# Mutating a helical minibinder against thioredoxin

The starting design is an 80-residue minibinder that rests its third and fourth helices against thioredoxin, a small redox protein.

Target sequence: MAHQLTDADFAEKTAKGHVLIDLYADWCGPCKMMAPIIDEISQEYEGKIAVYKLDVDQNQETPGKFGVSSIPVLVFMNDGEEVGRAVGFQSKDDLEDKFKELGWL

Starting binder: GLERIRREIYEIIKAIMEENGLEVVDEKEFMDALRKIKDEGELRNLKEMLKYLRKSDMSTEQKADILRSITREVLALLLQ

The predicted pose of the binder on its target:
Amino acid sequence: MAHQLTDADFAEKTAKGHVLIDLYADWCGPCKMMAPIIDEISQEYEGKIAVYKLDVDQNQETPGKFGVSSIPVLVFMNDGEEVGRAVGFQSKDDLEDKFKELGWL
Amino acid sequence: GLERIRREIYEIIKAIMEENGLEVVDEKEFMDALRKIKDEGELRNLKEMLKYLRKSDMSTEQKADILRSITREVLALLLQ
């Protein structure tokens, strides 16, 4: 299961390695559809890619810094730097294609 | 092109709504809203999302909640 990320621990949790962040809200239907996909990815790539979820209603600083105005958005980070993002619904195949593109596989 | 993808999107959302006993969104209004989306990638993403929803084993209540969110967001494009 993907762990929660907050504005408070964002910098610490994303400072090193390959990090995937799912920006979501409880009212977001498409985000709800992606939740099981994100959990599957988190479990499958444990130890290779750190997978987090951040609730944009409870954590407003982080979405602002990334200029996120709509959700879902997935942010791909490497050693504390954004290296990509995906806007809108993403299937497992979409995410794995992105991992290959980034050299994370 | 793009109009074919828009037509496909409407047919999928209509099918999900009918399969779940939901009131089908107005065709003209929804298609007009979809025509506000000019990016092929965005249309394909919406289509794939609806295909995923249709084949999911989510309850009628869950599908209705998601469809209301999607429909509201798409129809809001008419206000731009």

On helix 3, Asn45 hydrogen-bonds to the backbone of the target's Phe89, while Met49, Tyr52 and Leu53 cover a hydrophobic patch formed by the target's Pro30, Met33, Ile37 and Phe89. The binder's Met58 reaches that same Met33 from a loop. On helix 4, Ile66 and Ile70 lie against the target's Gly29, Pro30 and Met33, and Asp65 forms a salt bridge with the target's Lys32.

All structures and rankings here are predictions from modeled interfaces, with nothing measured. Each trial is compared with the parent, meaning the best design up to that point.

## Trial 1: E48I+Y52V+L53M+S69M

This combination ranks worse than the starting design. The variant has no reliable modeled pose, so its contacts are unknown. Valine probably cannot cover the target's Met33, Ile37 and Phe89 as the binder's Tyr52 does, but any of the four mutations could contribute.

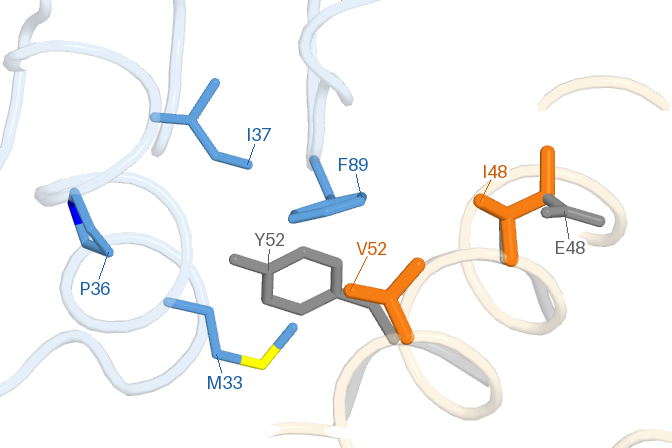
Y52V and E48I, laid onto the parent's pose near target Met33, Ile37 and Phe89, with old side chains gray, new ones orange and target residues blue. Only one of the repeated predictions is pictured each time, with dashes for its possible hydrogen bonds; only those that persist from model to model count as bonds in the text.

## Trial 2: E48K

E48K ranks better and becomes the parent. Glu48, on helix 3, only grazes the target's Phe89. Lysine lays its chain against that ring and forms a salt bridge with the target's Asp94. The likely benefit is that a positive charge now faces an acidic residue where a negative one sat before.

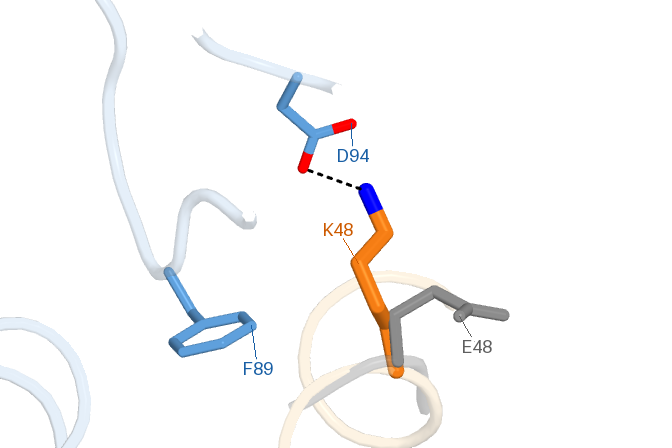
E48K beside the target's Phe89 and Asp94.

## Trial 3: N45Q+K48R+S69D+R72L

Together these rank worse, and the model cannot place the binder with confidence. In the parent, Asn45 and Ser69 hydrogen-bond to the target backbone at Phe89 and Gly29 respectively, Lys48 pairs with the target's Asp94, and Arg72 has no consistent contact. Several polar interactions are put at risk at once, so no single cause stands out.

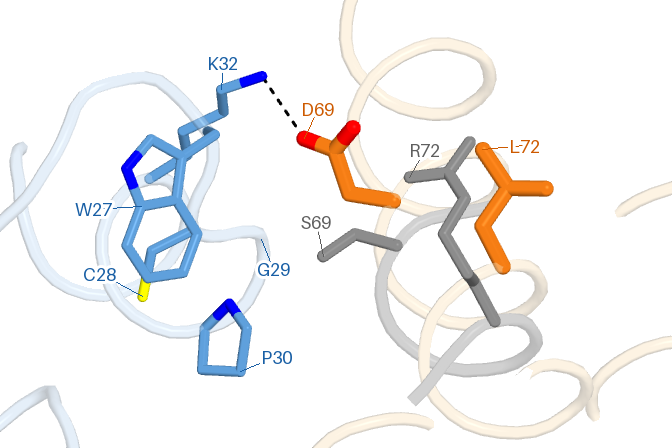
S69D and R72L near the target's Trp27, Gly29 and Lys32.

## Trial 4: L53F

The ranking stays about level, and Leu53 is kept. Phenylalanine touches the target's Met33 just as leucine does. Helix 4 adjusts: Ser69 moves its hydrogen bond from the target's Gly29 backbone to Lys32, Ile66 also reaches Lys32, and Ile70 meets Gly29. There seems to be room for a ring, but no net reward.

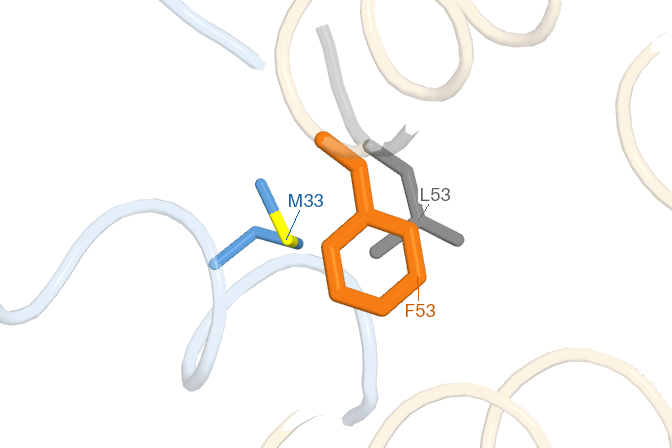
L53F next to the target's Met33.

## Trial 5: Y52I

Isoleucine at 52 ranks worse. It still touches the target's Met33 and Phe89 but no longer reaches Ile37, and the binder's Lys48 slips off Phe89. A short, branched side chain apparently cannot span the patch that the tyrosine ring covers.

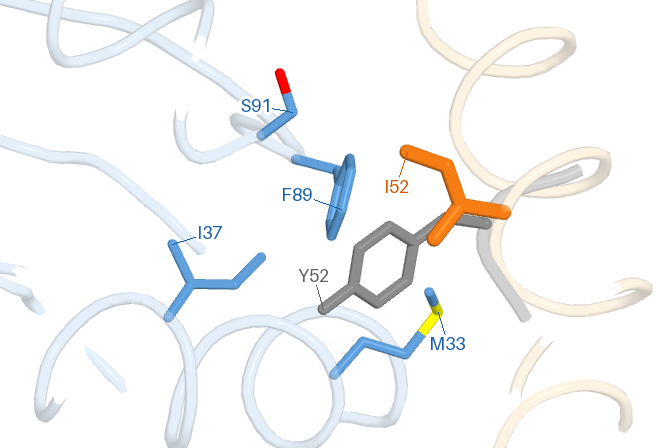
Y52I among the target's Met33, Ile37, Phe89 and Ser91.

## Trial 6: M49F

This variant also ranks worse. Phenylalanine keeps methionine's contacts with the target's Pro30, Met33 and Phe89 and adds Gly29. Elsewhere, the binder's Tyr52 reaches the target's Ser91, while Ser69 loses its hydrogen bond to the Gly29 backbone. Despite the added contacts, a rigid ring may fit this central spot less comfortably than a flexible chain.

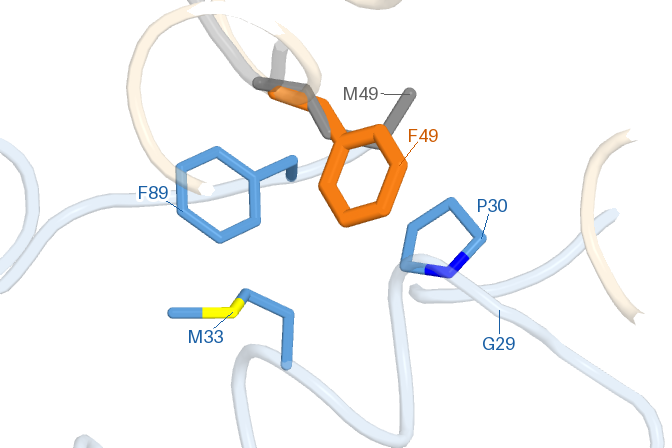
M49F with the target's Gly29, Pro30, Met33 and Phe89.

## Trial 7: M49V+Y52M+L53I+I66F

The result ranks far worse, with no dependable pose to inspect. All four of the parent's residues touch the target's Met33. Reshaping them together plausibly spoils the fit around it, even though every replacement is hydrophobic, but their individual effects cannot be separated.

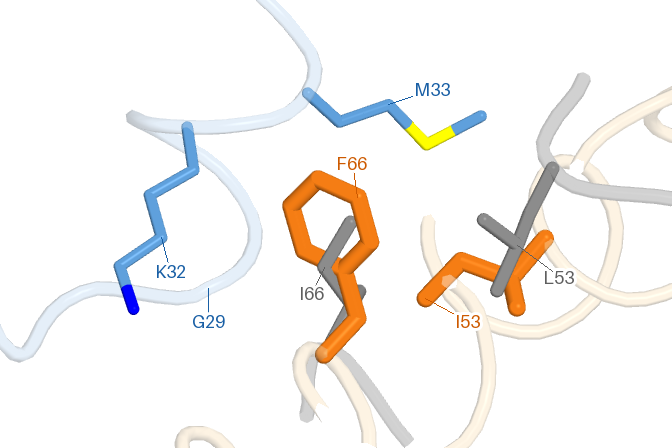
I66F and L53I near the target's Gly29, Lys32 and Met33.

## Trial 8: K48Q+M49L+Y52F+D65N

These four mutations rank far worse, and the binder's placement is again uncertain. Each looks conservative, yet together they remove the charges that pair with the target's Asp94 and Lys32 and alter the side chains covering its Met33 and Phe89. Losing the salt bridges is a reasonable suspect, though this trial does not isolate it.

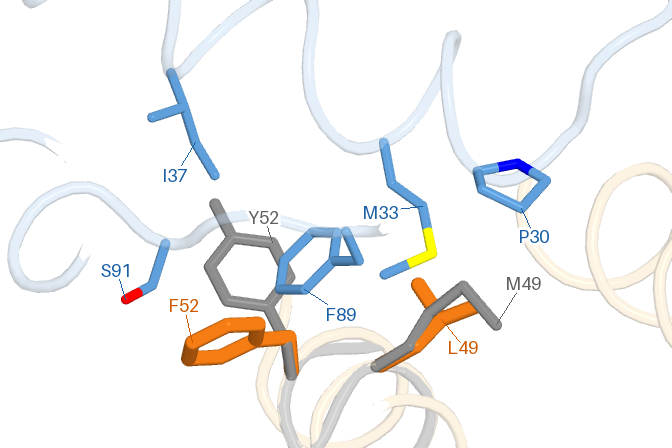
M49L and Y52F, laid onto the parent's pose by the target's Pro30, Met33, Ile37 and Phe89.

## Trial 9: S69P

S69P ranks worse. Serine's hydrogen bond to the target's Gly29 backbone gives way to glancing contact with Trp27 and Gly29, and the binder's Ile66 loses touch with Gly29. Proline has no backbone NH to donate within a helix, so it may well distort helix 4.

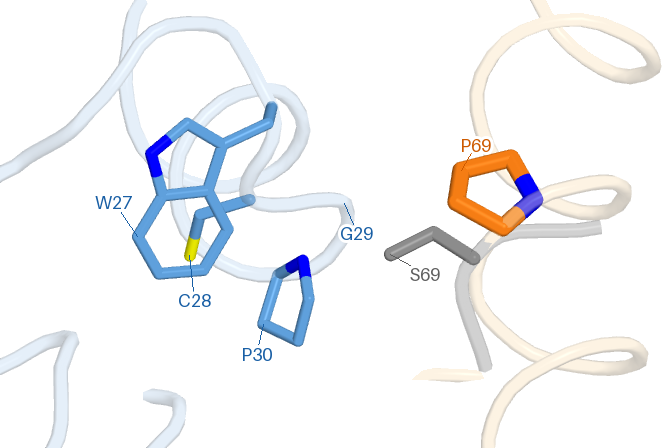
S69P beside the target's Trp27, Cys28, Gly29 and Pro30.

## Trial 10: L53I

Swapping leucine for its isomer ranks worse. Both touch the target's Met33, so the contacts do not explain the drop. Isoleucine branches closer to the backbone, which may suit this helical position less well.

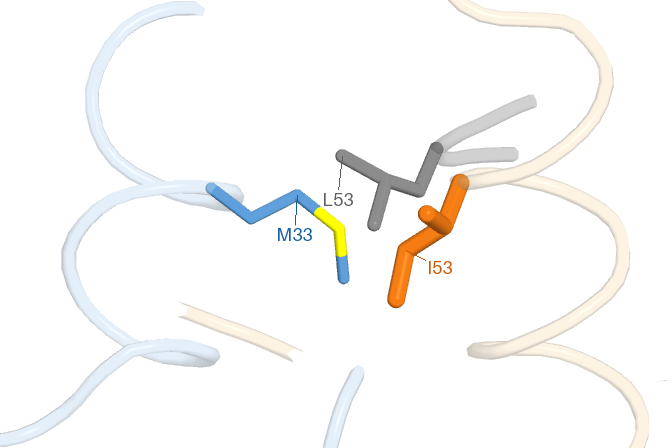
L53I next to the target's Met33.

## Trial 11: N45S

N45S alone ranks far worse and leaves no trustworthy pose. The parent's Asn45 sits against the target's Gly88 and Phe89 and hydrogen-bonds to the Phe89 backbone. Serine is also polar, but probably too short to make that bond. The size of the drop suggests that Asn45 anchors helix 3.

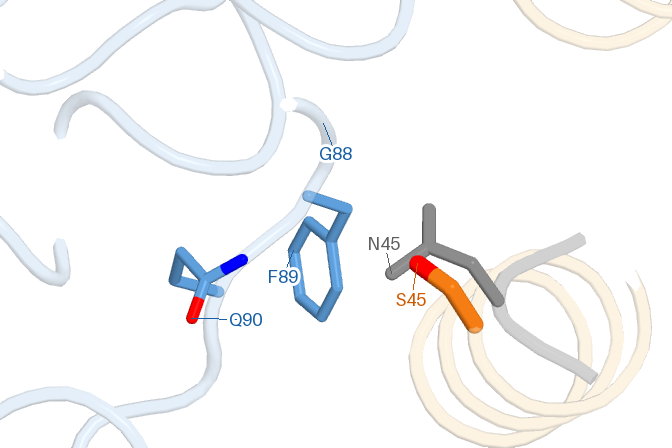
N45S by the target's Gly88, Phe89 and Gln90.

## Trial 12: L53M

Methionine at 53 ranks far better and is carried forward. Like leucine, it contacts the target's Met33. On helix 4, Ile66 gains the target's Lys32, Ile70 gains Gly29, and Ser69 switches its hydrogen bond from Gly29 to Lys32.

L53F produces those same shifts with no benefit, so they cannot explain the gain alone. An unbranched, flexible chain may simply fit Met33 more closely. L53M was also part of trial 1, which shows how a combination can hide a useful mutation.

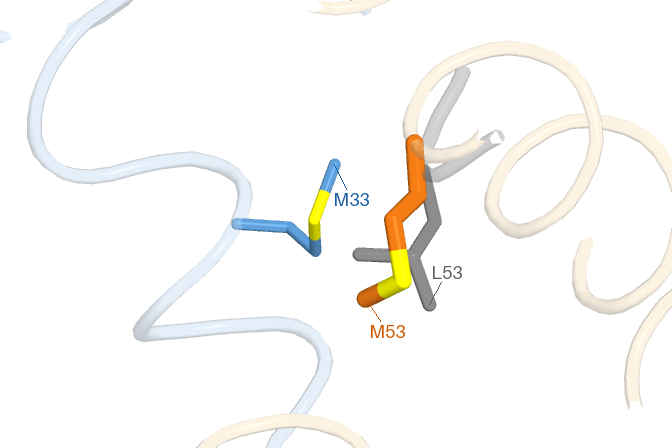
L53M next to the target's Met33.

## Trial 13: L46W

L46W ranks better, giving a new parent. Leu46, on helix 3, has no lasting contact with the target, whereas tryptophan reaches its Pro30. The binder's Glu73 also picks up the target's Cys28. Aromatic rings often stack well on proline, and this added hydrophobic surface probably helps.

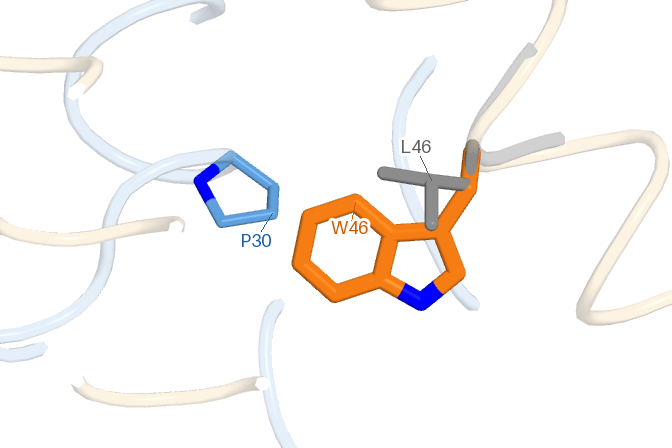
L46W against the target's Pro30.

## Trial 14: I66L

This small change ranks far worse. Leucine keeps isoleucine's contacts with the target's Lys32 and Met33 but loses Gly29, and the binder's Glu73 comes away from the target's Cys28. Those losses seem modest for such a drop; isoleucine's particular shape may be what seats helix 4.

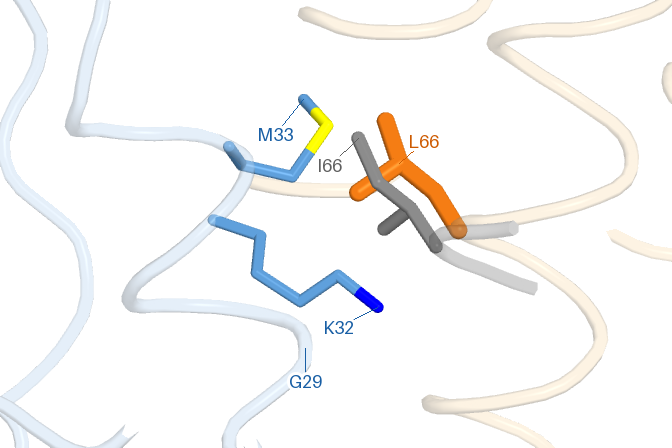
I66L with the target's Gly29, Lys32 and Met33.

## Trial 15: E73F

The variant ranks far worse than its parent. Glu73, on helix 4, touches the target's Trp27 and Cys28 and hydrogen-bonds to the Gly29 backbone. Phenylalanine retains only Trp27, and the binder's Ile66 also loses Gly29. Covering a backbone group without offering it a polar partner is a likely cost.

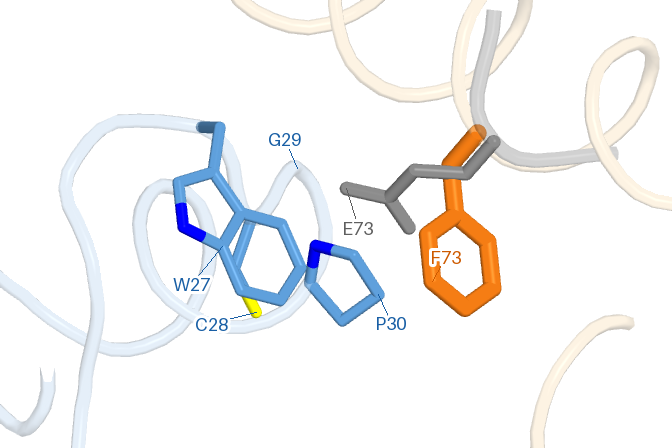
E73F near the target's Trp27, Cys28 and Gly29.

## Trial 16: M58I

M58I ranks about the same, so methionine stays. Either side chain reaches the target's Met33 from the binder's loop, suggesting that this position is less particular about hydrophobic shape.

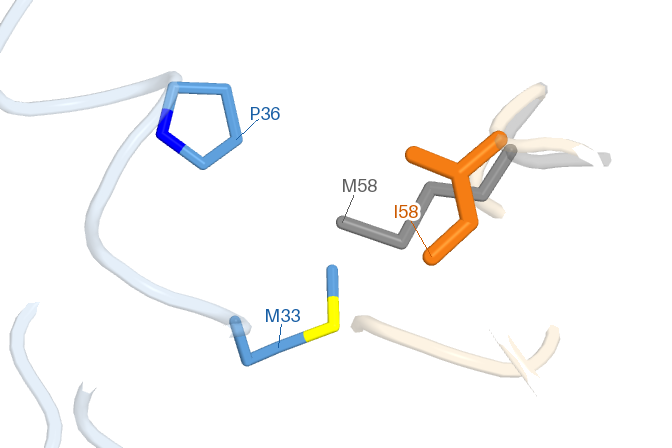
M58I near the target's Met33 and Pro36.

## Trial 17: M53E

Glutamate here ranks worse. It still contacts the target's Met33 and, like methionine, has a flexible stem. However, it brings a carboxylate to a nonpolar surface without gaining a salt bridge, which probably carries a desolvation penalty.

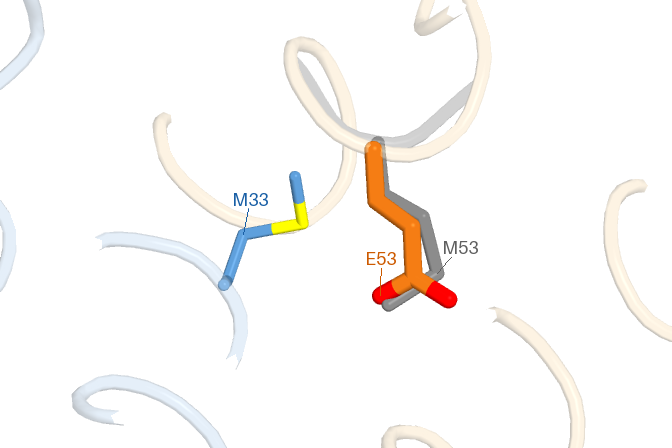
M53E next to the target's Met33.

## Trial 18: E8Q+M58L+S69A+E73Q

This set ranks better, and all four mutations are kept. Position 8, on helix 1, has no regular target contact before or after. Leu58 takes over methionine's contact with the target's Met33, and Ala69 rests against the target's Lys32 where serine made a hydrogen bond. Gln73 preserves the Trp27 contact and the hydrogen bond to the Gly29 backbone, but not the Cys28 contact. The binder's Ile66 loses Gly29.

The contacts offer no clear reason for the gain. Alanine may stabilize helix 4, and a neutral amide may be easier to bury than a carboxylate, but no mutation can be credited individually.

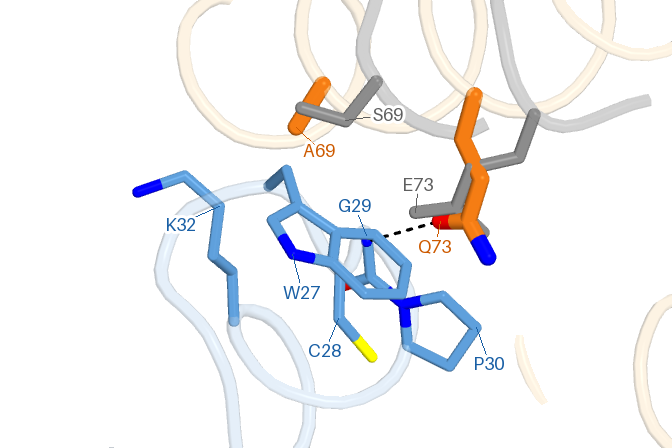
E73Q and S69A by the target's Trp27, Cys28, Gly29 and Lys32.

## The final design

The trial 18 variant is the best overall. It carries E8Q+L46W+E48K+L53M+M58L+S69A+E73Q, ranks far better than the start and has a confidently predicted interface.

Final binder: GLERIRRQIYEIIKAIMEENGLEVVDEKEFMDALRKIKDEGELRNWKKMLKYMRKSDLSTEQKADILRAITRQVLALLLQ

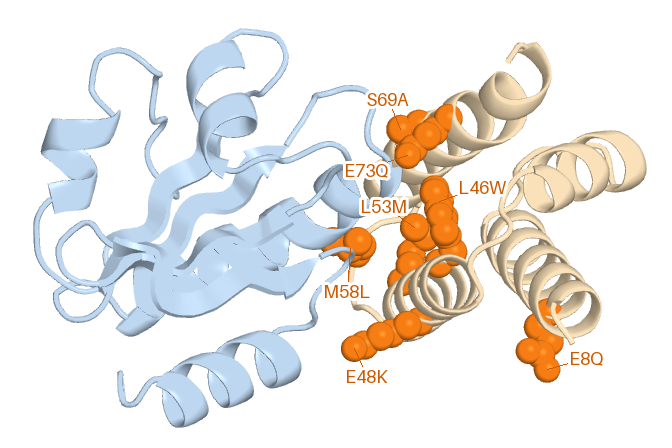
The final complex, with the target pale blue, the binder pale orange and the side chains that differ from the start as orange spheres.

## What thioredoxin wants from a binder

The predictions favor a closely fitted hydrophobic surface over the target's Pro30, Met33, Ile37 and Phe89. On the binder, that means flexible methionines at 49 and 53, tyrosine's broad ring at 52, isoleucine at 66, and tryptophan at 46 to cover Pro30. Position 58 appears to accept several aliphatic side chains.

Around that core, the favored design pairs polar groups with the target: Asn45 with the Phe89 backbone, Gln73 with the Gly29 backbone, Lys48 with Asp94, and Asp65 with Lys32. A small residue, serine or alanine, suits the binder's position 69.

The models argue against shortening binder residues 45 or 52, phenylalanine at 49 or 73, isoleucine or a negative charge at 53, leucine at 66, and proline at 69. Around the target's Met33, hydrophobicity alone is not enough, since side chains of nearly equal size give very different predicted results.